# Editing a nanobody against ribosomal protein uL29

The starting design is a 119-residue nanobody that rests its three CDR loops and part of its framework against a mostly helical face of the target, large ribosomal subunit protein uL29 from Planctomycetota. The structures here are computed rather than measured, so every effect on binding is a prediction.

Target: MKARELREMSTEQLEALLRETSEALFRLRIQKQTERLASPMEPRMKRRLIARIKTILNERARAEAQKQGA

Starting nanobody: EVQLQESGGGLVQAGGSLRLSCAASGRTSSSEAIGWFRQAPGKEREFVAEIEWDGGYTYYADSVKGRFTISRDNAKNTVYLQMNSLKPEDTAVYYCAADDADTAEYKYWGQGTQVTVSS

Folding the sequences together gives this model.
């Protein structure tokens, strides 16, 4: 999912997607303990999505803090 | 290259509590999650609990939900496993492990600490 698409989502939607993606990574970690992953690129794609979501959430938090401090 | 050292294991009576600690050092930024696993004699190593360094999401095996709590102190690079309402079947060597963020594999392991729950 591209950063542009993520920026159109509400903070609540981004937080839900973050939780879902983090859980998917957890499941991959446990799966690798008992079997091989079908796609070695899958963890990397999920990590990139998490990083993009966190970047957007941090930007929104900083912008909100500046408005309240004005 | 994450180095892990467990502590806090011991002998405890059923129904009792024990707190395990896992001190992490080295390049901890190469890890996204730290977890606890356990291995009883004659059994395969099994997942117990996991916490993410960033964000603090936690996950638990069904057998320990409601009894065990994983937590972290990022200033000390330390993860804790609070074990309450212990049962004899919780007896095992408990291992702290850290993933390799690039592969999502639990790659770095401590030496283990023995927990023994007497009936």
């Amino acid at each position: 999912m591209k950063a542009r698409e993520l920026r159109e989502m509400s903070t609540e939607q981004l937080e839900a997607l973050l939780r879902e993606t983090s859980e998917a990574l957890f499941r991959l970690r446990i799966q690798k303990q008992t079997e091989r992953l079908a796609s070695p690129m899958e963890p990397r794609m999920k990590r990139r999505l998490i990083a993009r979501i966190k970047t957007i959430l941090n930007e929104r938090a900083r912008a909100e803090a500046q408005k309240q401090g004005a | 290259e994450v180095q892990l050292q467990e502590s806090g294991g011991g002998l405890v009576q059923a129904g009792g509590s024990l707190r395990l600690s896992c001190a992490a050092s080295g390049r901890t930024s190469s890890s996204e999650a730290i977890g606890w696993f356990r291995q009883a004699p004659g059994k395969e190593r099994e997942f117990v609990a996991e916490i993410e360094w960033d964000g603090g999401y936690t996950y638990y095996a069904d057998s320990v939900k409601g009894r065990f709590t994983i937590s972290r102190d990022n200033a000390k690079n330390t993860v804790y496993l609070q074990m309450n309402s212990l049962k004899p079947e919780d007896t095992a060597v408990y291992y702290c492990a850290a993933d390799d963020a690039d592969t999502a594999e639990y790659k770095y392991w401590g030496q283990g600490t023995q927990v023994t729950v007497s009936s």

Numbering runs sequentially along each chain. The binder's E32, E50 and D99 form salt bridges with the target's R29, while its F47 and Y59 lie against the target's F26. Below, edited residues are always the binder's, and the residues they contact are the target's.

## 1. E32→Y and A33→Q

In CDR1, E32 forms salt bridges with R29 and R47, and A33 rests against R29. Where does this mutant stand relative to the starting design?

It is predicted to fall behind, with no reliable docking. Lost charge pairing or crowding near R29 could be responsible.

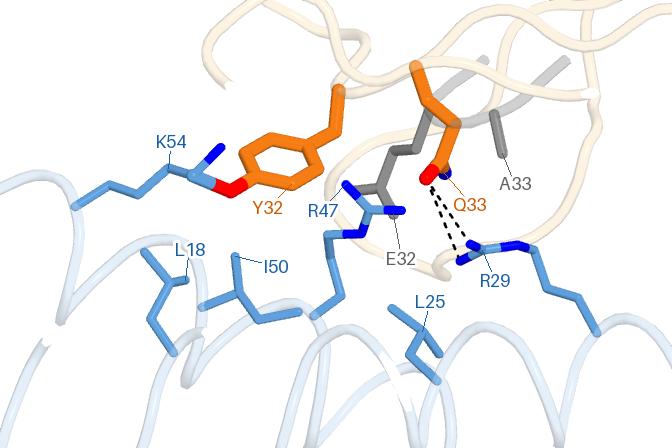
E32→Y and A33→Q near target R29 and R47, with old side chains gray, new ones orange and target residues blue. Throughout, dashed lines are the polar contacts of just the one model drawn; the text goes by what most predictions agree on, which may be fewer bonds.

## 2. E50→G, Y57→G and D102→H

In CDR2, E50 pairs with R29 and touches F26, while Y57 lies against R19 and S22. D102 in CDR3 pairs with R47. Does binding go down with these edits?

Yes, predicted binding drops, and no convincing complex emerges. Removing acids and aromatic surface together leaves several possible causes.

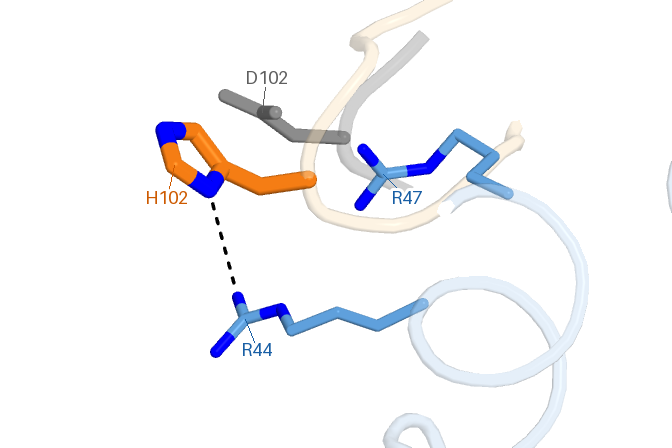
D102→H beside target R44 and R47.

## 3. I34→T

I34 in CDR1 has no lasting contact with the target. Does a smaller, polar residue affect binding?

It doesn't appear to in the prediction. Threonine also stays off the target, which probably explains the indifference. The starting design remains the current lead.

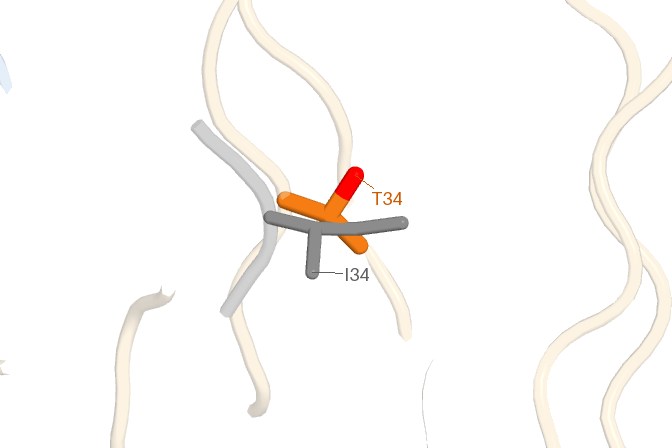
I34→T, with no target residue close enough to draw.

## 4. E50→Y, D54→Y and Y57→S

These CDR2 edits replace E50's salt bridge partner for R29, D54's for the target's K54, and the ring that meets R19 and S22. Would they mature affinity?

No, predicted affinity erodes, and the mutant's placement is uncertain. Tyrosines may be poor substitutes for acids facing positive charges, though shrinking Y57 could also matter.

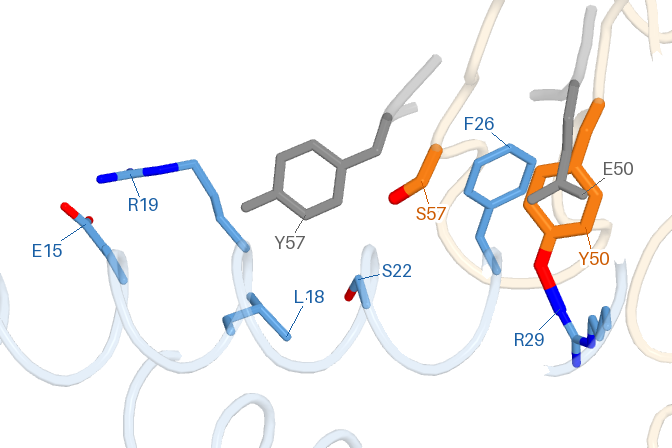
E50→Y and Y57→S near target R19, S22, F26 and R29.

## 5. D54→S, Y57→I and Y59→Q

Alongside D54's bridge to K54 and Y57's contacts with R19 and S22, Y59 touches E23 and F26 and hydrogen-bonds to the backbone of S22 and E23. Are these edits likely to reinforce the interaction?

No, the prediction is that they undermine it, leaving no dependable pose. This helix may need broad rings to cover it.

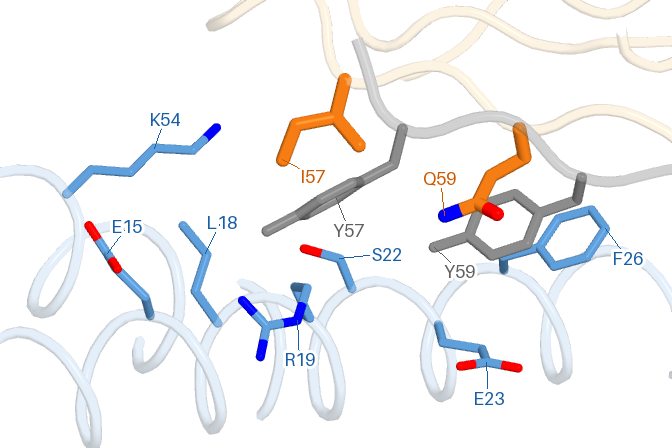
Y59→Q and Y57→I near target R19, S22, E23 and F26.

## 6. E52→I and D99→Y

E52 in CDR2 only grazes S22, while D99 in CDR3 lies against R29 and pairs with its charge. How does this mutant compare with the current lead?

It trails in predicted binding and has no credible fit. Tyrosine may crowd R29, but its effect cannot be separated from the isoleucine's.

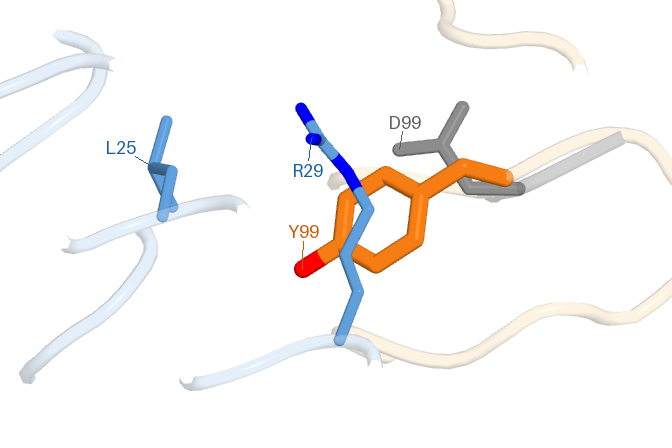
D99→Y near target L25 and R29, laid onto the earlier design's pose.

## 7. A33→Q and A104→R

A33 touches R29, and A104 in CDR3 touches P43. Does binding fall when both alanines grow?

Yes, it is expected to fall, and the docking becomes unreliable. Glutamine may be too large, or the new arginine may be repelled by the target's own.

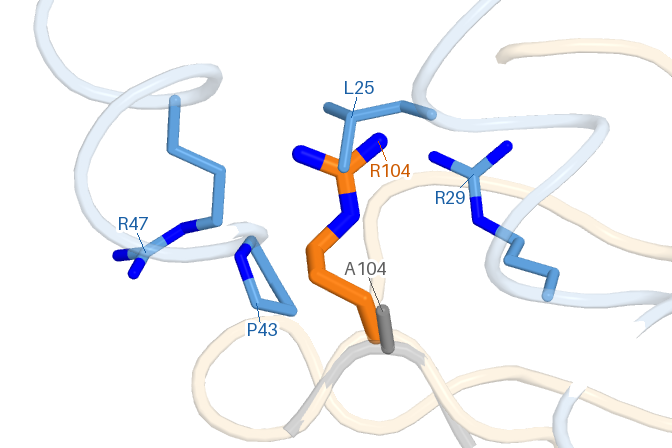
A104→R near target R29, P43 and R47, laid onto the earlier design's pose.

## 8. E52→L, A104→Y and Y106→H

E52 skims S22, A104 meets P43, and Y106 in CDR3 rests on R29. Do these edits alter binding?

Predicted binding hardly changes, so they are not kept. Y104 reaches L25, P43 and R47, hydrogen-bonding to the last. H106 touches R29 and Q33, and L52 brushes S22 and R29. These gains may be offset as E50 loses its packing against R29 and Y59 its bond to the E23 backbone.

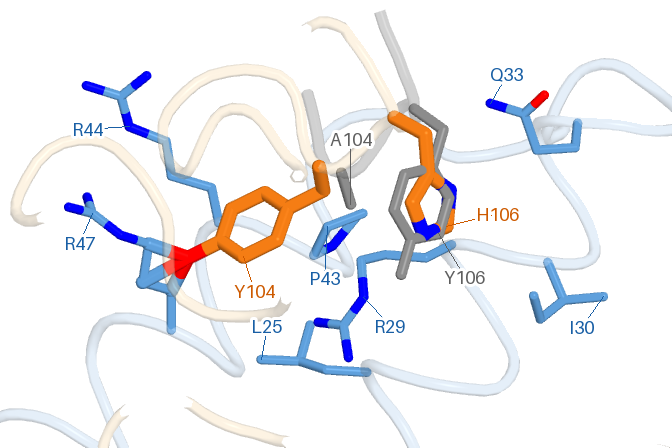
A104→Y and Y106→H near target L25, R29, Q33, P43 and R47.

## 9. Y59→W and D99→N

Y59 covers E23 and F26 and bonds to the helix backbone, while D99 forms a salt bridge with R29. Would this count as affinity maturation?

Yes, predicted affinity rises, and the mutant becomes the current lead. W59 gives up the backbone bonds but spans R19, S22, E23 and F26. N99 still touches R29, which now pairs with the binder's E52. Y57 gains a bond to the R19 backbone and A104 reaches L28, while the binder's F37 and D54 lose their contacts with the target's Q33 and K54. Wider aromatic coverage plausibly helps, though neither edit is tested alone.

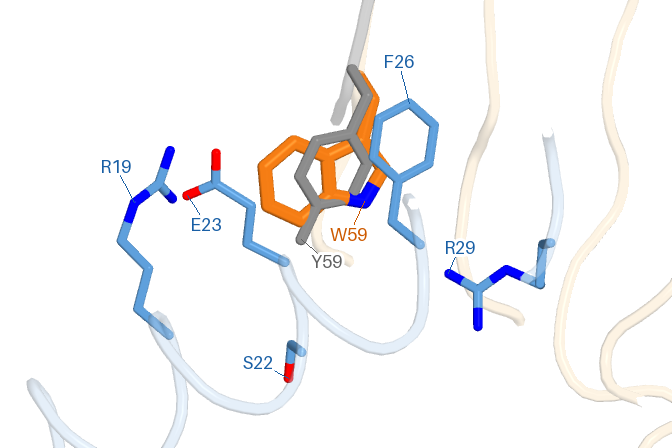
Y59→W near target R19, S22, E23, F26 and R29.

## 10. D102→N and Y106→R

In the current lead, D102 pairs with R47, and Y106 lies against R29 and I30. Is this pair of edits likely to strengthen the interaction?

No, it is predicted to weaken it severely, with no trustworthy pose. Both edits make the binder more positive opposite target arginines, which probably hurts.

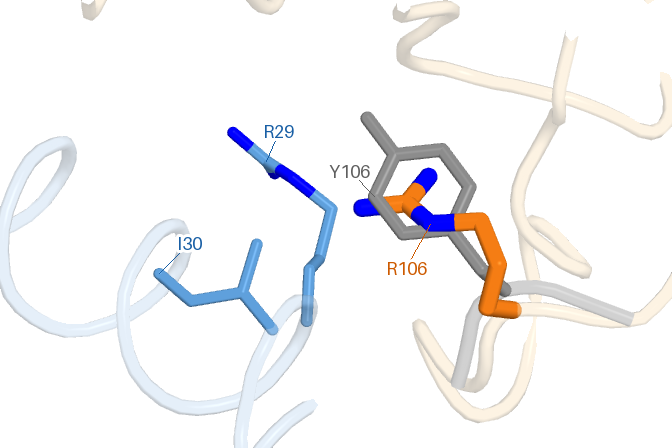
Y106→R beside target R29 and I30, laid onto the earlier design's pose.

## 11. E50→Y

E50 sits against F26 and forms a salt bridge with R29. Where does this single edit leave the mutant?

It lands far behind the current lead in predicted binding, without a settled pose. Since glycine here also appeared in a weaker mutant, the likely need is an acid that fits beside R29.

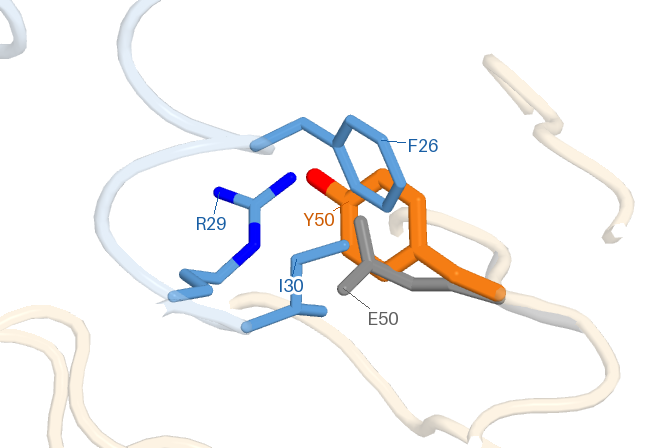
E50→Y near target F26, R29 and I30, laid onto the earlier design's pose.

## 12. A33→E and Y57→R

A33 touches R29, while Y57 lies along L18, R19 and S22 and bonds to the R19 backbone. Does adding these charges lower binding?

Yes, predicted binding drops sharply, and no clear docking remains. Even an acid may be too bulky at position 33, and arginine at 57 may repel R19.

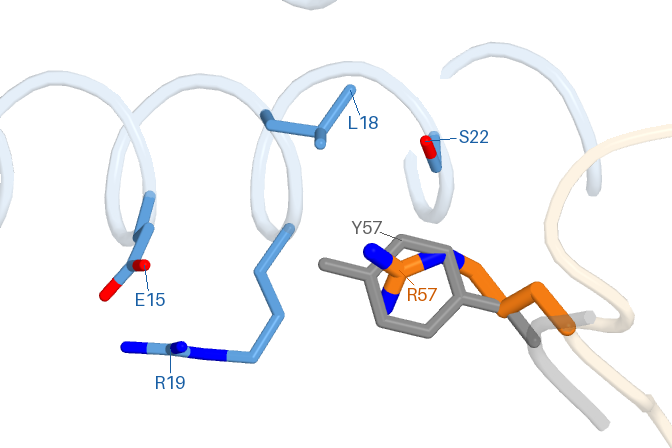
Y57→R near target E15, L18, R19 and S22.

## 13. W53→L

W53 in CDR2 makes no consistent contact with the target. Does leucine here affect binding?

It seems to: predicted binding improves, and this mutant becomes the current lead. L53 makes no consistent contact either, so the contacts do not explain the gain.

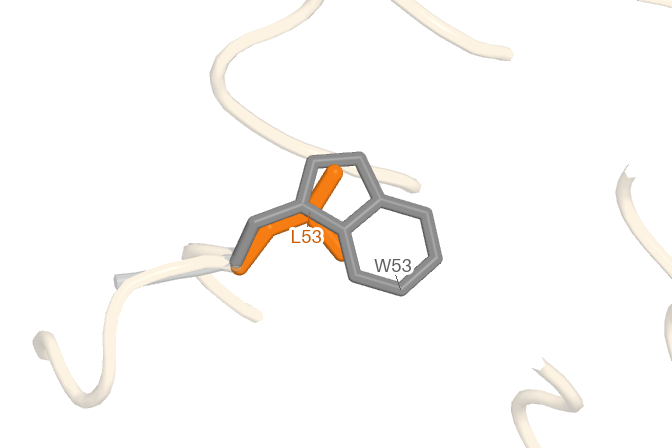
W53→L, with no target residue close enough to draw.

## 14. Y106→K

Y106 lays its ring against R29. Would lysine mature affinity?

No, predicted affinity erodes greatly, and the mutant cannot be placed with confidence. Histidine was tolerated here among other edits, whereas both the lysine and arginine mutants fare badly. R29 probably prefers a ring to another positive charge.

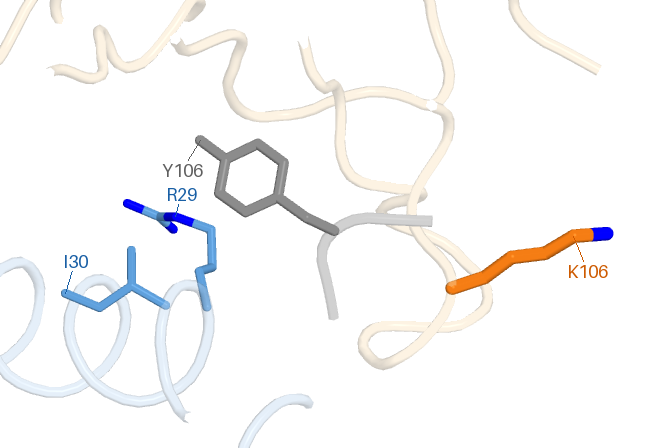
Y106→K beside target R29 and I30, laid onto the earlier design's pose.

## 15. A101→L, A104→T and E105→A

In CDR3, A101 bonds to R47 through its backbone, A104 touches L28, R29 and P43, and E105 hydrogen-bonds to Q33. Are these edits likely to reinforce the interaction?

Yes, they are predicted to, and all carry forward into the current lead. L101 lies against R47, T104 keeps alanine's contacts while adding a hydrogen bond to R47, and A105 only brushes R29, Q33 and R36. The binder's E32 shifts its packing from R47 to R29, W59 meets R19, and Y106 meets I30. The closer fit may outweigh losing D102's salt bridge to R47, though no single edit can take credit.

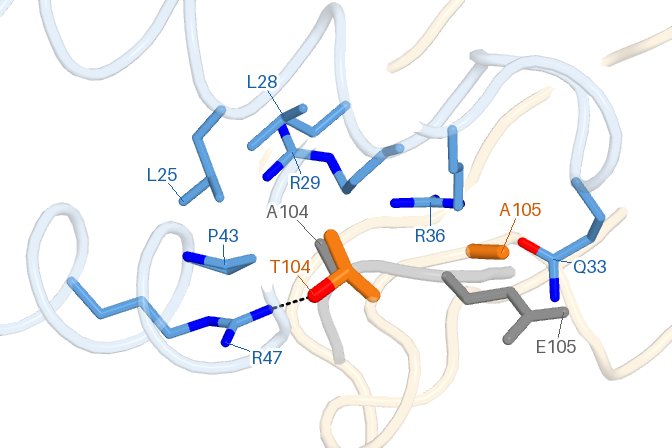
A104→T and E105→A near target L28, R29, Q33, P43 and R47.

## 16. Y57→I and A105→D

Y57 covers L18, R19 and S22, while A105 lightly touches R29, Q33 and R36. How does this mutant stand against the current lead?

It falls behind in predicted binding and is not kept. D105 hydrogen-bonds to Q33, but I57 only grazes S22, and W59 loses R19. Reduced coverage of the helix is the likely cost.

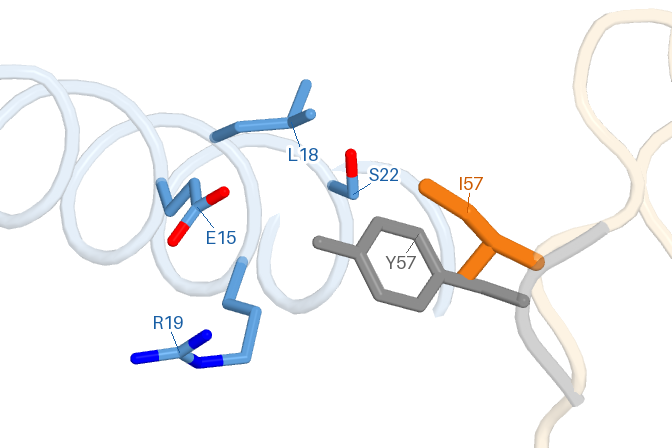
Y57→I near target E15, L18, R19 and S22.

## The resulting design

The best design is mutant 15, carrying W53→L, Y59→W, D99→N, A101→L, A104→T and E105→A. Its predicted binding is far better than the starting design's, and its interface is modelled with moderate confidence.

Final nanobody: EVQLQESGGGLVQAGGSLRLSCAASGRTSSSEAIGWFRQAPGKEREFVAEIELDGGYTWYADSVKGRFTISRDNAKNTVYLQMNSLKPEDTAVYYCAANDLDTTAYKYWGQGTQVTVSS

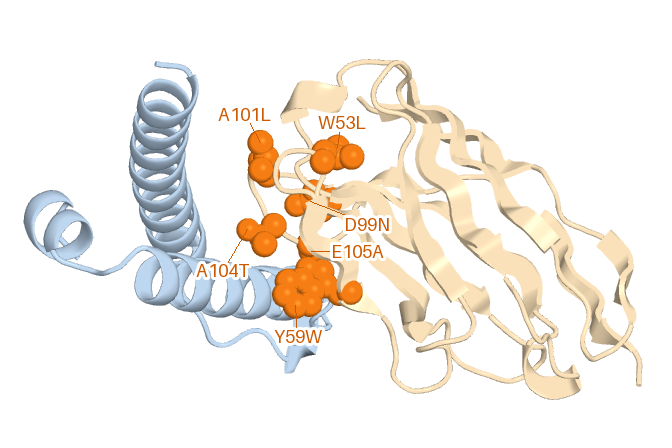
The final complex, with the target pale blue, the binder pale orange and the changed side chains as orange spheres.

## What this target wants

The predictions favor surrounding the target's R29 with acids at binder positions 32, 50 and 52, a small alanine at 33, asparagine at 99 and a ring at 106. They also favor aromatic cover from the target's L18 to I30, supplied by the binder's F47, Y57 and W59. Near the target's P43 and R47, leucine at 101 and threonine at 104 provide packing and a hydrogen bond, while the framework's E44 pairs with the target's K32.

The clearest things to avoid are tyrosine at 50 and lysine at 106, each tested alone. Enlarging A33, replacing Y57 and adding arginines also accompany weaker predicted binding, though always alongside other edits. Not every salt bridge needs preserving: those from the binder's D54, D99 and D102 disappear as the design improves.